# Side-chain replacements in a nanobody against a plasmid stabilization system protein

The target was a plasmid stabilization system protein.

Target sequence: MQKGMLFLIPYGVMAVNDFKERYTKDFLKDLKKIKSDFSLQERLKSKIQEILKNPYHYKSLRNVLKNRRRTHISSFVLIFEVIDSEGVVAFHVFKHHDEVY

Starting nanobody, numbered sequentially rather than by an antibody scheme: QVQLQESGGGLVQAGGSLRLSCAASGRTDNLVAMGWFRQAPGKEREFVTAINLYFGRTNYADSVKGRFTISRDNAKNTAYLQMNSLKPEDTAVYYCAGEELGITSGARDYQYWGQGTQVTVSS

Modelled complex:
Amino acid sequence: MQKGMLFLIPYGVMAVNDFKERYTKDFLKDLKKIKSDFSLQERLKSKIQEILKNPYHYKSLRNVLKNRRRTHISSFVLIFEVIDSEGVVAFHVFKHHDEVY
Amino acid sequence: QVQLQESGGGLVQAGGSLRLSCAASGRTDNLVAMGWFRQAPGKEREFVTAINLYFGRTNYADSVKGRFTISRDNAKNTAYLQMNSLKPEDTAVYYCAGEELGITSGARDYQYWGQGTQVTVSS
Repeated sequence: MQKGMLFLIPYGVMAVNDFKERYTKDFLKDLKKIKSDFSLQERLKSKIQEILKNPYHYKSLRNVLKNRRRTHISSFVLIFEVIDSEGVVAFHVFKHHDEVY
Repeated sequence: QVQLQESGGGLVQAGGSLRLSCAASGRTDNLVAMGWFRQAPGKEREFVTAINLYFGRTNYADSVKGRFTISRDNAKNTAYLQMNSLKPEDTAVYYCAGEELGITSGARDYQYWGQGTQVTVSS
């Protein structure tokens, strides 16, 4: 039943609408560093769209960062946080893995 | 600081079209999103649409989906609002807005505002 599908929450189907994006100042600085790399920017755009549709697909970080999740694009790490109460994904980091930590 | 200047408002008959422009100047590299809000007399300012300036992701109020289209020209630091199939209830002052954090529908999250341009849709 199509109207009842909103009450069926199978794995990977959590919301009717995509999450909204928010960029931290640190993330904006990271974006400025890659503005000349068109291929990387397009892959980042695509990955962000995937994350906004289902941010829970990605594993949480451990310890003090457990509210954050990560994925990779090539040698770059993308770190984000799901703020479920606001329907928002906050993007924190997009850096080469050698620059993380 | 960013300055925003709207243009393109006017009087149009129901079913007609208008295109609004919003030119941004100043420290425009701080902007993450540009959007449009509208306010009819005696009503609260309401979200219409916004566009992410980095990746082009858009968000629309339900009342305008399918009729309005937001776009941008980053080389000109300009956002556009194409308004089609206009209705008398679209009559309002339209405000361009800009913000530095990401796409949002809440007016309190926008830091920069234009002066507004009147759109009047006659029946």

All structures and binding changes described here came from a computational model assessing predicted interfaces, and none was measured.

## Design 1: Y54F

Compared with the starting sequence, Y54F was predicted to reduce affinity for the target. Tyr54, in the binder's CDR2, had rested against the target's helical residues Leu28 and Leu31. Phenylalanine kept the ring and lacked only the hydroxyl, yet the model could not place this design reliably. The hydroxyl had no evident hydrogen-bond partner, so the contacts did not explain the loss.

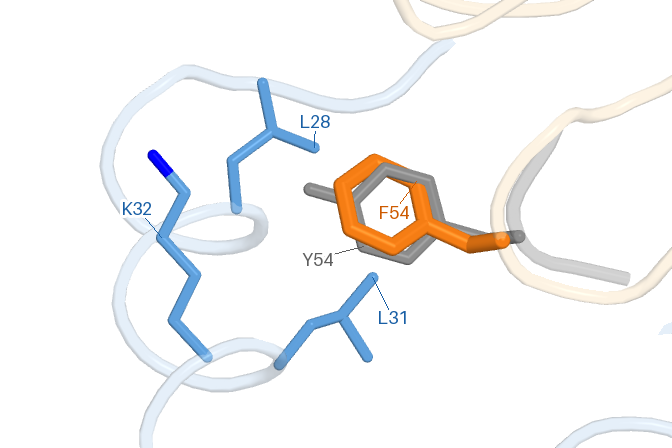
Y54F beside target Leu28, Leu31 and Lys32, with the old side chain in gray, the new one in orange and target residues in blue. Only one of the repeated predictions is pictured each time, with dashes for its possible hydrogen bonds; only those that persist from model to model count as bonds in the text.

## Design 2: R57K and I103L

With R57K and I103L, predicted binding went down sharply. Arg57 in CDR2 had formed a salt bridge with target Glu21 and lain against both it and target Leu52, while Ile103 in CDR3 only grazed Glu21. Both replacements were conservative, but no dependable complex emerged, and the loss could not be assigned to either one.

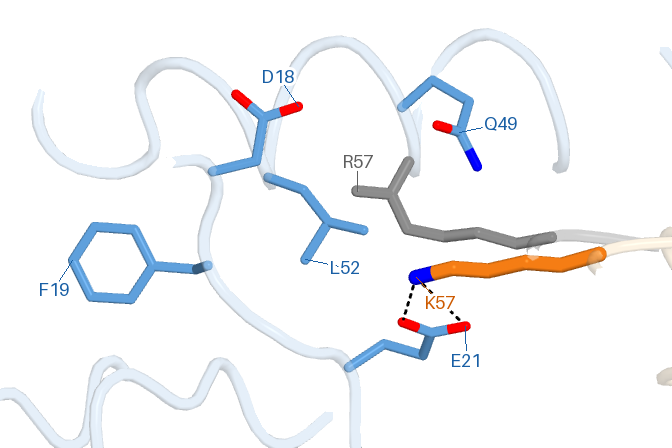
R57K near target Asp18, Glu21 and Leu52.

## Design 3: R57Y and G102A

When R57Y and G102A were introduced, the modelled complex was weaker. Tyrosine could not reproduce the salt bridge from binder Arg57 to target Glu21, and alanine added a methyl group to a CDR3 glycine lying just within reach of that glutamate. Lost charge or reduced loop flexibility may have mattered, but the new geometry was too uncertain to tell.

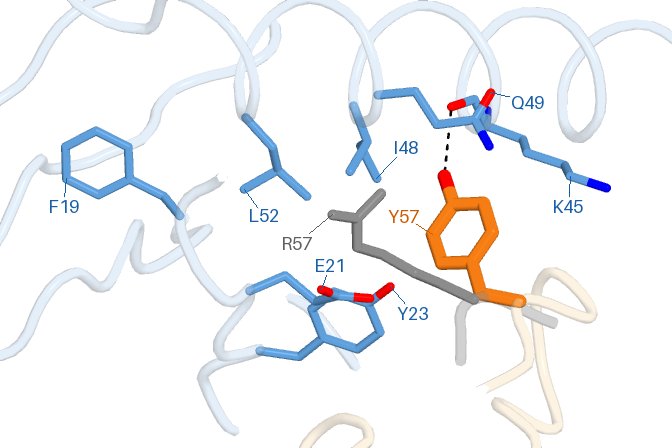
R57Y among target Glu21, Tyr23, Ile48 and Leu52.

## Design 4: D29L and R57H

The binder with D29L and R57H was a weaker predicted hit than the parent sequence. Asp29 in CDR1 had only brushed target Lys32, and leucine put a hydrophobic group in its place. Histidine, shorter than arginine and mostly neutral, was an unlikely salt-bridge partner for target Glu21. No reliable arrangement was found, and the two effects remained entangled.

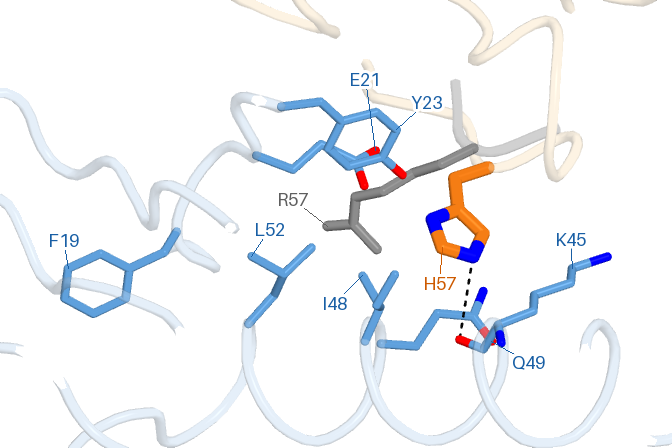
R57H with target Glu21, Gln49 and Leu52 nearby.

## Design 5: F55Q and R57K

In the variant carrying F55Q and R57K, predicted recognition of the target was far poorer. Phe55 in CDR2 had nestled between the target's strand residue Tyr23 and its helical residues Leu31, Leu44, Lys45 and Ile48. Polar glutamine probably suited this largely hydrophobic pocket badly, although Arg57 changed too and there was no trustworthy structure to inspect.

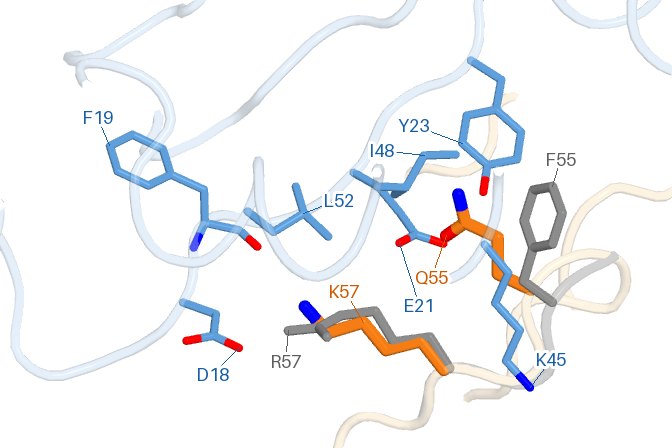
F55Q and R57K laid onto the parent's pose, near target Glu21, Tyr23, Lys45 and Ile48.

## Design 6: N52L and R57T

Placed in the parent sequence, N52L and R57T shifted computed binding very unfavorably. Asn52 in CDR2 had hydrogen-bonded to Glu21 and Tyr23 on the target strand, which a leucine side chain could not do. Threonine also removed the charge at binder position 57. The model did not settle on a binding mode, so the missing hydrogen bonds were only a plausible cause.

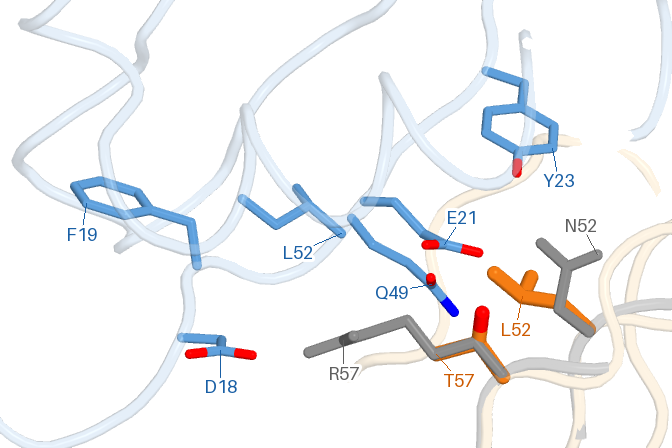
N52L and R57T superimposed on the parent's pose, beside target Glu21, Tyr23 and Leu52.

## Design 7: F55W and N59E

Relative to the parent sequence, F55W with N59E was predicted to reduce affinity greatly. Tryptophan may have been too bulky for the space Phe55 had filled between target Tyr23 and the helices. Asn59, also in CDR2, had made only glancing contact with target Lys20. Any attraction between that lysine and the new glutamate could not be confirmed, since the binder's placement was uncertain.

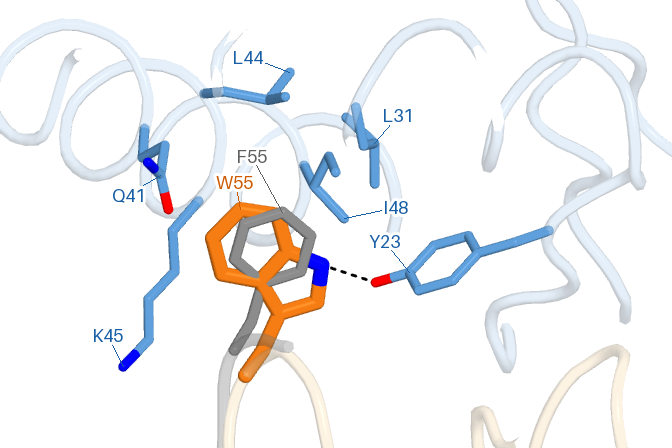
F55W amid target Tyr23, Leu31, Leu44 and Ile48.

## Design 8: N52I

With N52I alone, predicted binding went down. This replacement isolated binder position 52, exchanging the amide that had bonded to target Glu21 and Tyr23 for a branched hydrocarbon. The new contacts could not be defined, but the result suggested that this part of the strand needed a polar partner.

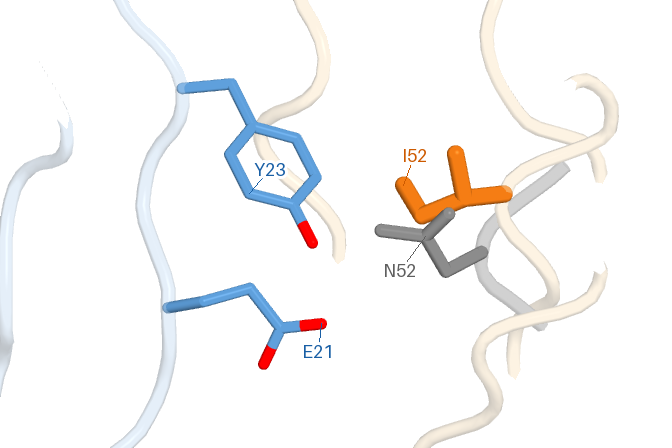
N52I next to target Glu21 and Tyr23.

## Design 9: D29Y and I103H

When D29Y and I103H were introduced, the predicted complex was much weaker. Binder Asp29 and Ile103 had been only marginally in touch with target Lys32 and Glu21, respectively, and both were replaced by aromatic residues. Such sparse contacts did not account for so large a loss, and the design gave no convincing structure.

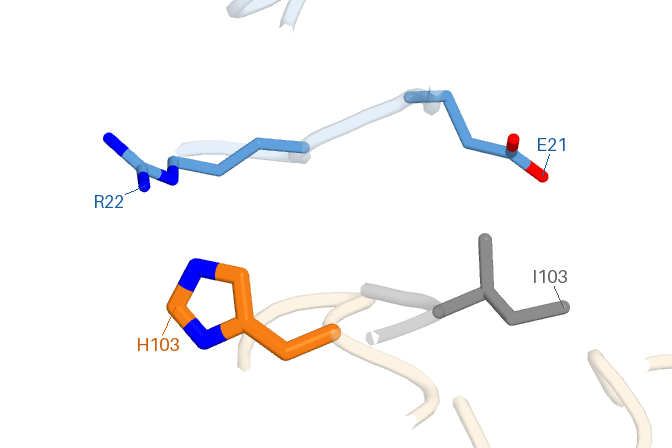
I103H beside target Glu21 and Arg22.

## Design 10: Y54D and I103N

The binder with Y54D and I103N was a far weaker hit in the model than the parent sequence. Aspartate put a short, charged side chain where a ring had covered target Leu28 and Leu31, probably a poor exchange on a hydrophobic surface. Asparagine also made binder position 103 polar. Neither could be located with confidence, and the starting sequence remained the parent.

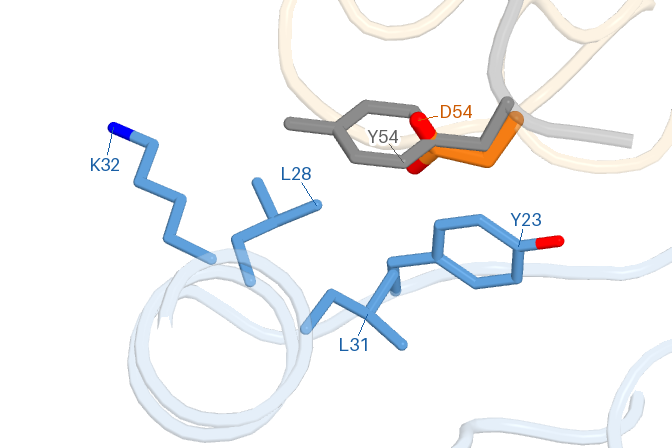
Y54D laid onto the parent's pose, near target Tyr23, Leu28 and Leu31.

## Design 11: L101R and I103L

In the variant with L101R and I103L, predicted recognition of the target was better. Arg101 in CDR3 retained the main-chain hydrogen bond that leucine had made with target Tyr23, despite bringing a positive charge near target Lys25. Leu103 packed against target Glu21 and paired with it backbone to backbone, where isoleucine had hardly made contact.

Elsewhere, binder Asp29 gained a salt bridge to target Lys32, and binder Arg57 stopped packing against Glu21. Fuller pairing of CDR3 with the target strand was a likely source of the gain, though neither replacement could be credited alone. Both were carried forward into the new parent sequence.

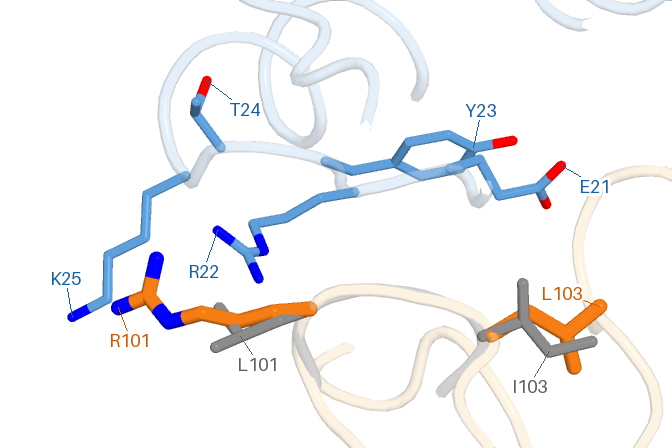
L101R and I103L alongside target Glu21, Arg22, Tyr23 and Lys25.

## Design 12: Y54N

Placed in the new parent sequence, Y54N shifted predicted binding strongly for the worse. Small, polar asparagine offered little to replace the tyrosine ring against target Leu28 and Leu31, and no well-defined complex resulted. Since asparagine was neutral, lost packing seemed enough to hurt this position even without an added charge.

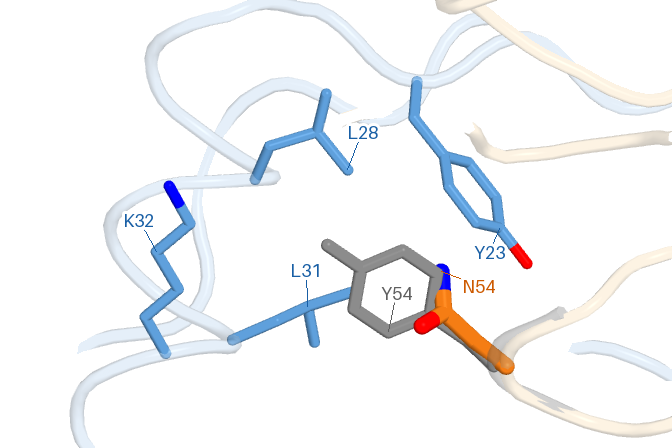
Y54N near target Leu28, Leu31 and Lys32.

## Design 13: Y54G

Compared with the parent sequence, Y54G was also predicted to reduce affinity greatly. Glycine removed the side chain that had met target Leu28 and Leu31 and may have loosened CDR2 as well. The binder's position was left unresolved, but the outcome again pointed to a need for nonpolar bulk here.

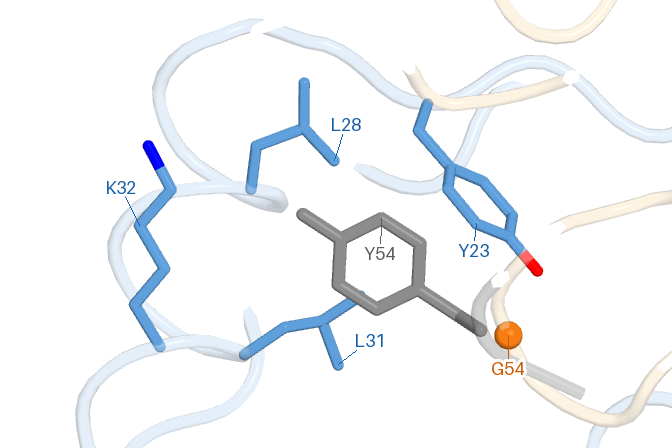
Y54G overlaid on the parent's pose, with target Tyr23, Leu28 and Leu31.

## Design 14: Y54F and R57T

With Y54F and R57T together, predicted binding went up. Phe54 kept contact with target Leu31 but left Leu28, reaching instead to Ile34, Gln41 and the loop residue Lys35. Binder Arg57 had by now been salt-bridged to target Asp18 and Glu21 and packed against Leu52, whereas Thr57 merely skimmed target Lys45 and Gln49. New hydrogen bonds involving the backbone linked binder Asp29 to target Lys32 and binder Leu103 to target Glu21, while binder Arg101 came near the similarly charged target Arg22.

Y54F had lost on its own in the starting sequence, and R57T had lost alongside N52L. Perhaps the shorter residue at 57, the revised CDR3 or both let the ring settle differently. The Arg57 salt bridges were evidently dispensable in this setting, and the design became the parent sequence.

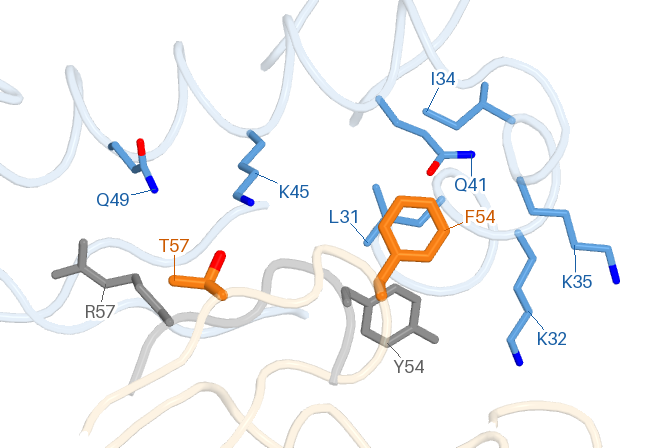
Y54F and R57T with target Leu31, Ile34, Lys35, Gln41, Lys45 and Gln49.

## Design 15: F54H and T57D

When F54H and T57D were introduced, the computed complex was much weaker. Histidine offered a smaller, more polar ring to the patch around target Leu31 and Ile34, which may have spoiled the packing. Aspartate at 57 might in principle have attracted target Lys45, but the model yielded no firm geometry in which to check either idea.

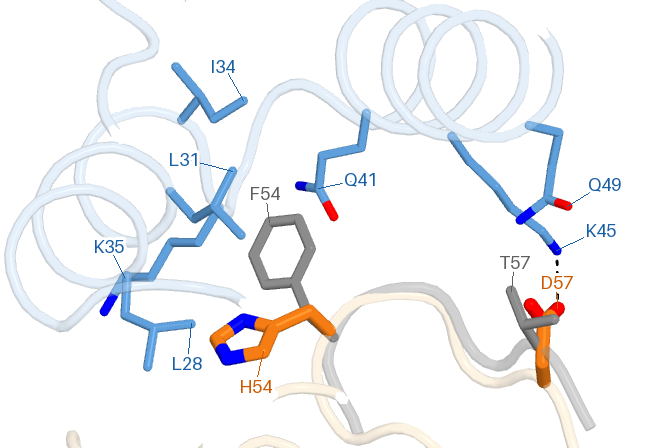
F54H and T57D near target Leu31, Ile34, Gln41 and Lys45.

## Design 16: N52M and D109Y

The binder with N52M and D109Y was a far weaker predicted hit than the parent sequence. Met52 lay against target Tyr23 but lacked asparagine's hydrogen bonds to Glu21 and Tyr23. In CDR3, Asp109 had lightly touched target Lys20, and Tyr109 found no consistent partner.

The binder also shifted, losing the hydrogen bond and salt bridge from Asp29 to target Lys32 and a backbone hydrogen bond from Leu103 to target Glu21. The result fitted the earlier losses with hydrophobic residues at 52, although D109Y may have contributed.

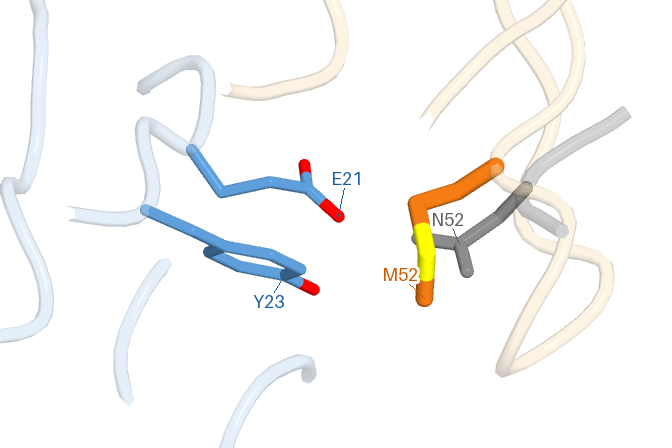
N52M beside target Glu21 and Tyr23.

## Design 17: F55L and G102E

In the variant with F55L and G102E, modelled recognition was far poorer. Leu55 touched target Glu21, Lys45 and Ile48 but no longer Tyr23, Leu31 or Leu44. The binder moved, and its Phe54 left target Gln41 to take up some former Phe55 contacts at Tyr23, Leu44 and Lys45, as though filling a vacancy.

Glu102 formed a salt bridge with target Arg22, but binder Asp29 and Leu103 lost backbone hydrogen bonds to target Lys32 and Glu21. The new charge pair apparently could not make up for the rearrangement.

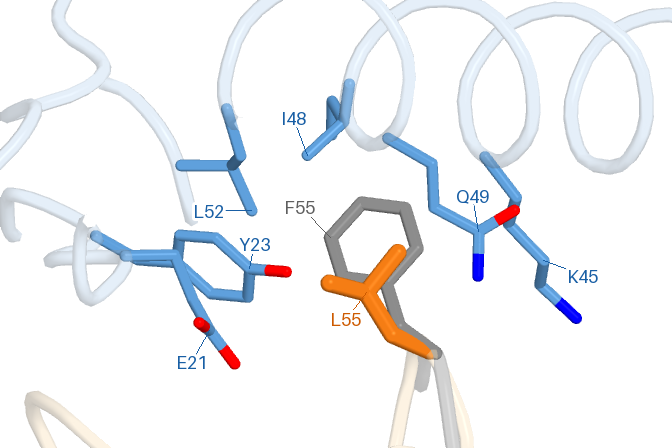
F55L near target Glu21, Lys45 and Ile48, with the old binder laid onto the new pose.

## Design 18: E99N

Placed in the parent sequence, E99N shifted predicted binding favorably. Neither glutamate nor asparagine at this CDR3 position made lasting contact with the target, so the interface offered no direct explanation. An effect on loop conformation or overall charge was possible. The replacement was carried forward.

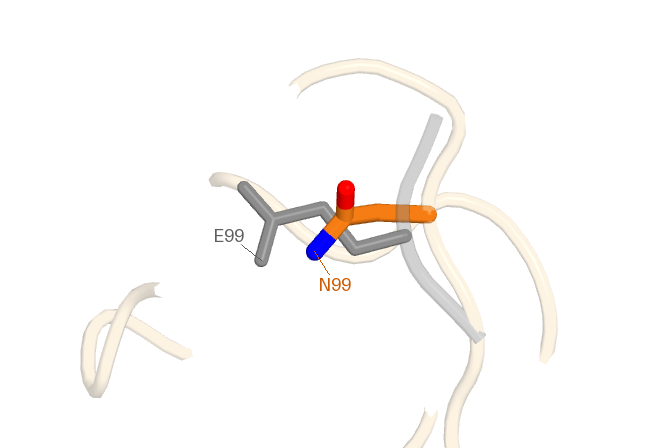
E99N, with no target residue close enough to be drawn.

## Design 19: D29A

Compared with the parent sequence, D29A was predicted to preserve affinity at about the same level. Ala29 made the same backbone hydrogen bond to target Lys32 as aspartate had, suggesting that the carboxylate added little in this background. With no clear gain, Asp29 was retained.

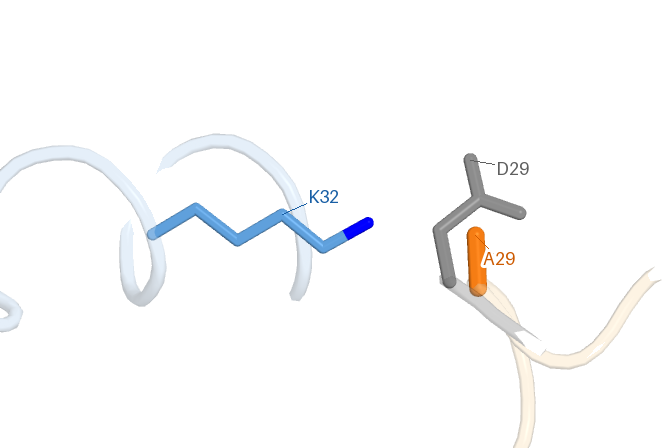
D29A next to target Lys32.

## The resulting binder and what the target favored

The best binder was design 18, which carried Y54F, R57T, E99N, L101R and I103L. It was predicted to bind far better than the starting nanobody, and its interface was modelled with confidence.

Final sequence: QVQLQESGGGLVQAGGSLRLSCAASGRTDNLVAMGWFRQAPGKEREFVTAINLFFGTTNYADSVKGRFTISRDNAKNTAYLQMNSLKPEDTAVYYCAGNERGLTSGARDYQYWGQGTQVTVSS

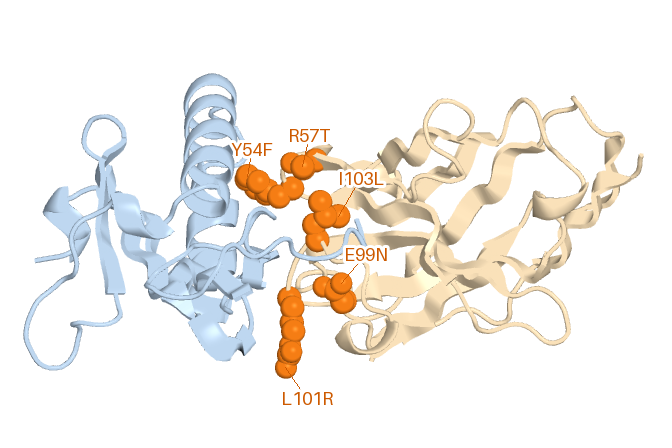
The whole final complex, with the target in pale blue, the binder in pale orange and side chains that differ from the start as orange spheres.

The predictions favored a binder that presented hydrophobic rings to the target's helices and hydrogen bonds to its strand. In CDR2, Phe55 filled the pocket formed by target Tyr23, Leu31, Gln41, Leu44, Lys45 and Ile48. Designs with glutamine, leucine or tryptophan there fared much worse, though each had a second replacement. Position 54 favored tyrosine or phenylalanine, depending on the surrounding sequence, over small or polar residues. Position 52 favored asparagine, bonded to target Glu21 and Tyr23, over every hydrophobic alternative tried.

In CDR3, the favored pair of Arg101 and Leu103 held target Tyr23 and Glu21 through backbone hydrogen bonds, with the leucine adding packing, and asparagine was preferred to glutamate at 99. In CDR1, Val32 supplied nonpolar contact with target Tyr23 and Leu28, although it was never varied, and either aspartate or alanine served at 29.

Salt bridges were a poor guide to predicted affinity, since the best design did without those of Arg57 and a new one from Glu102 came with a large loss. Above all, the predictions argued against giving up the binder's rings at 54 and 55, its amide at 52 or its CDR3 backbone contacts with the target strand.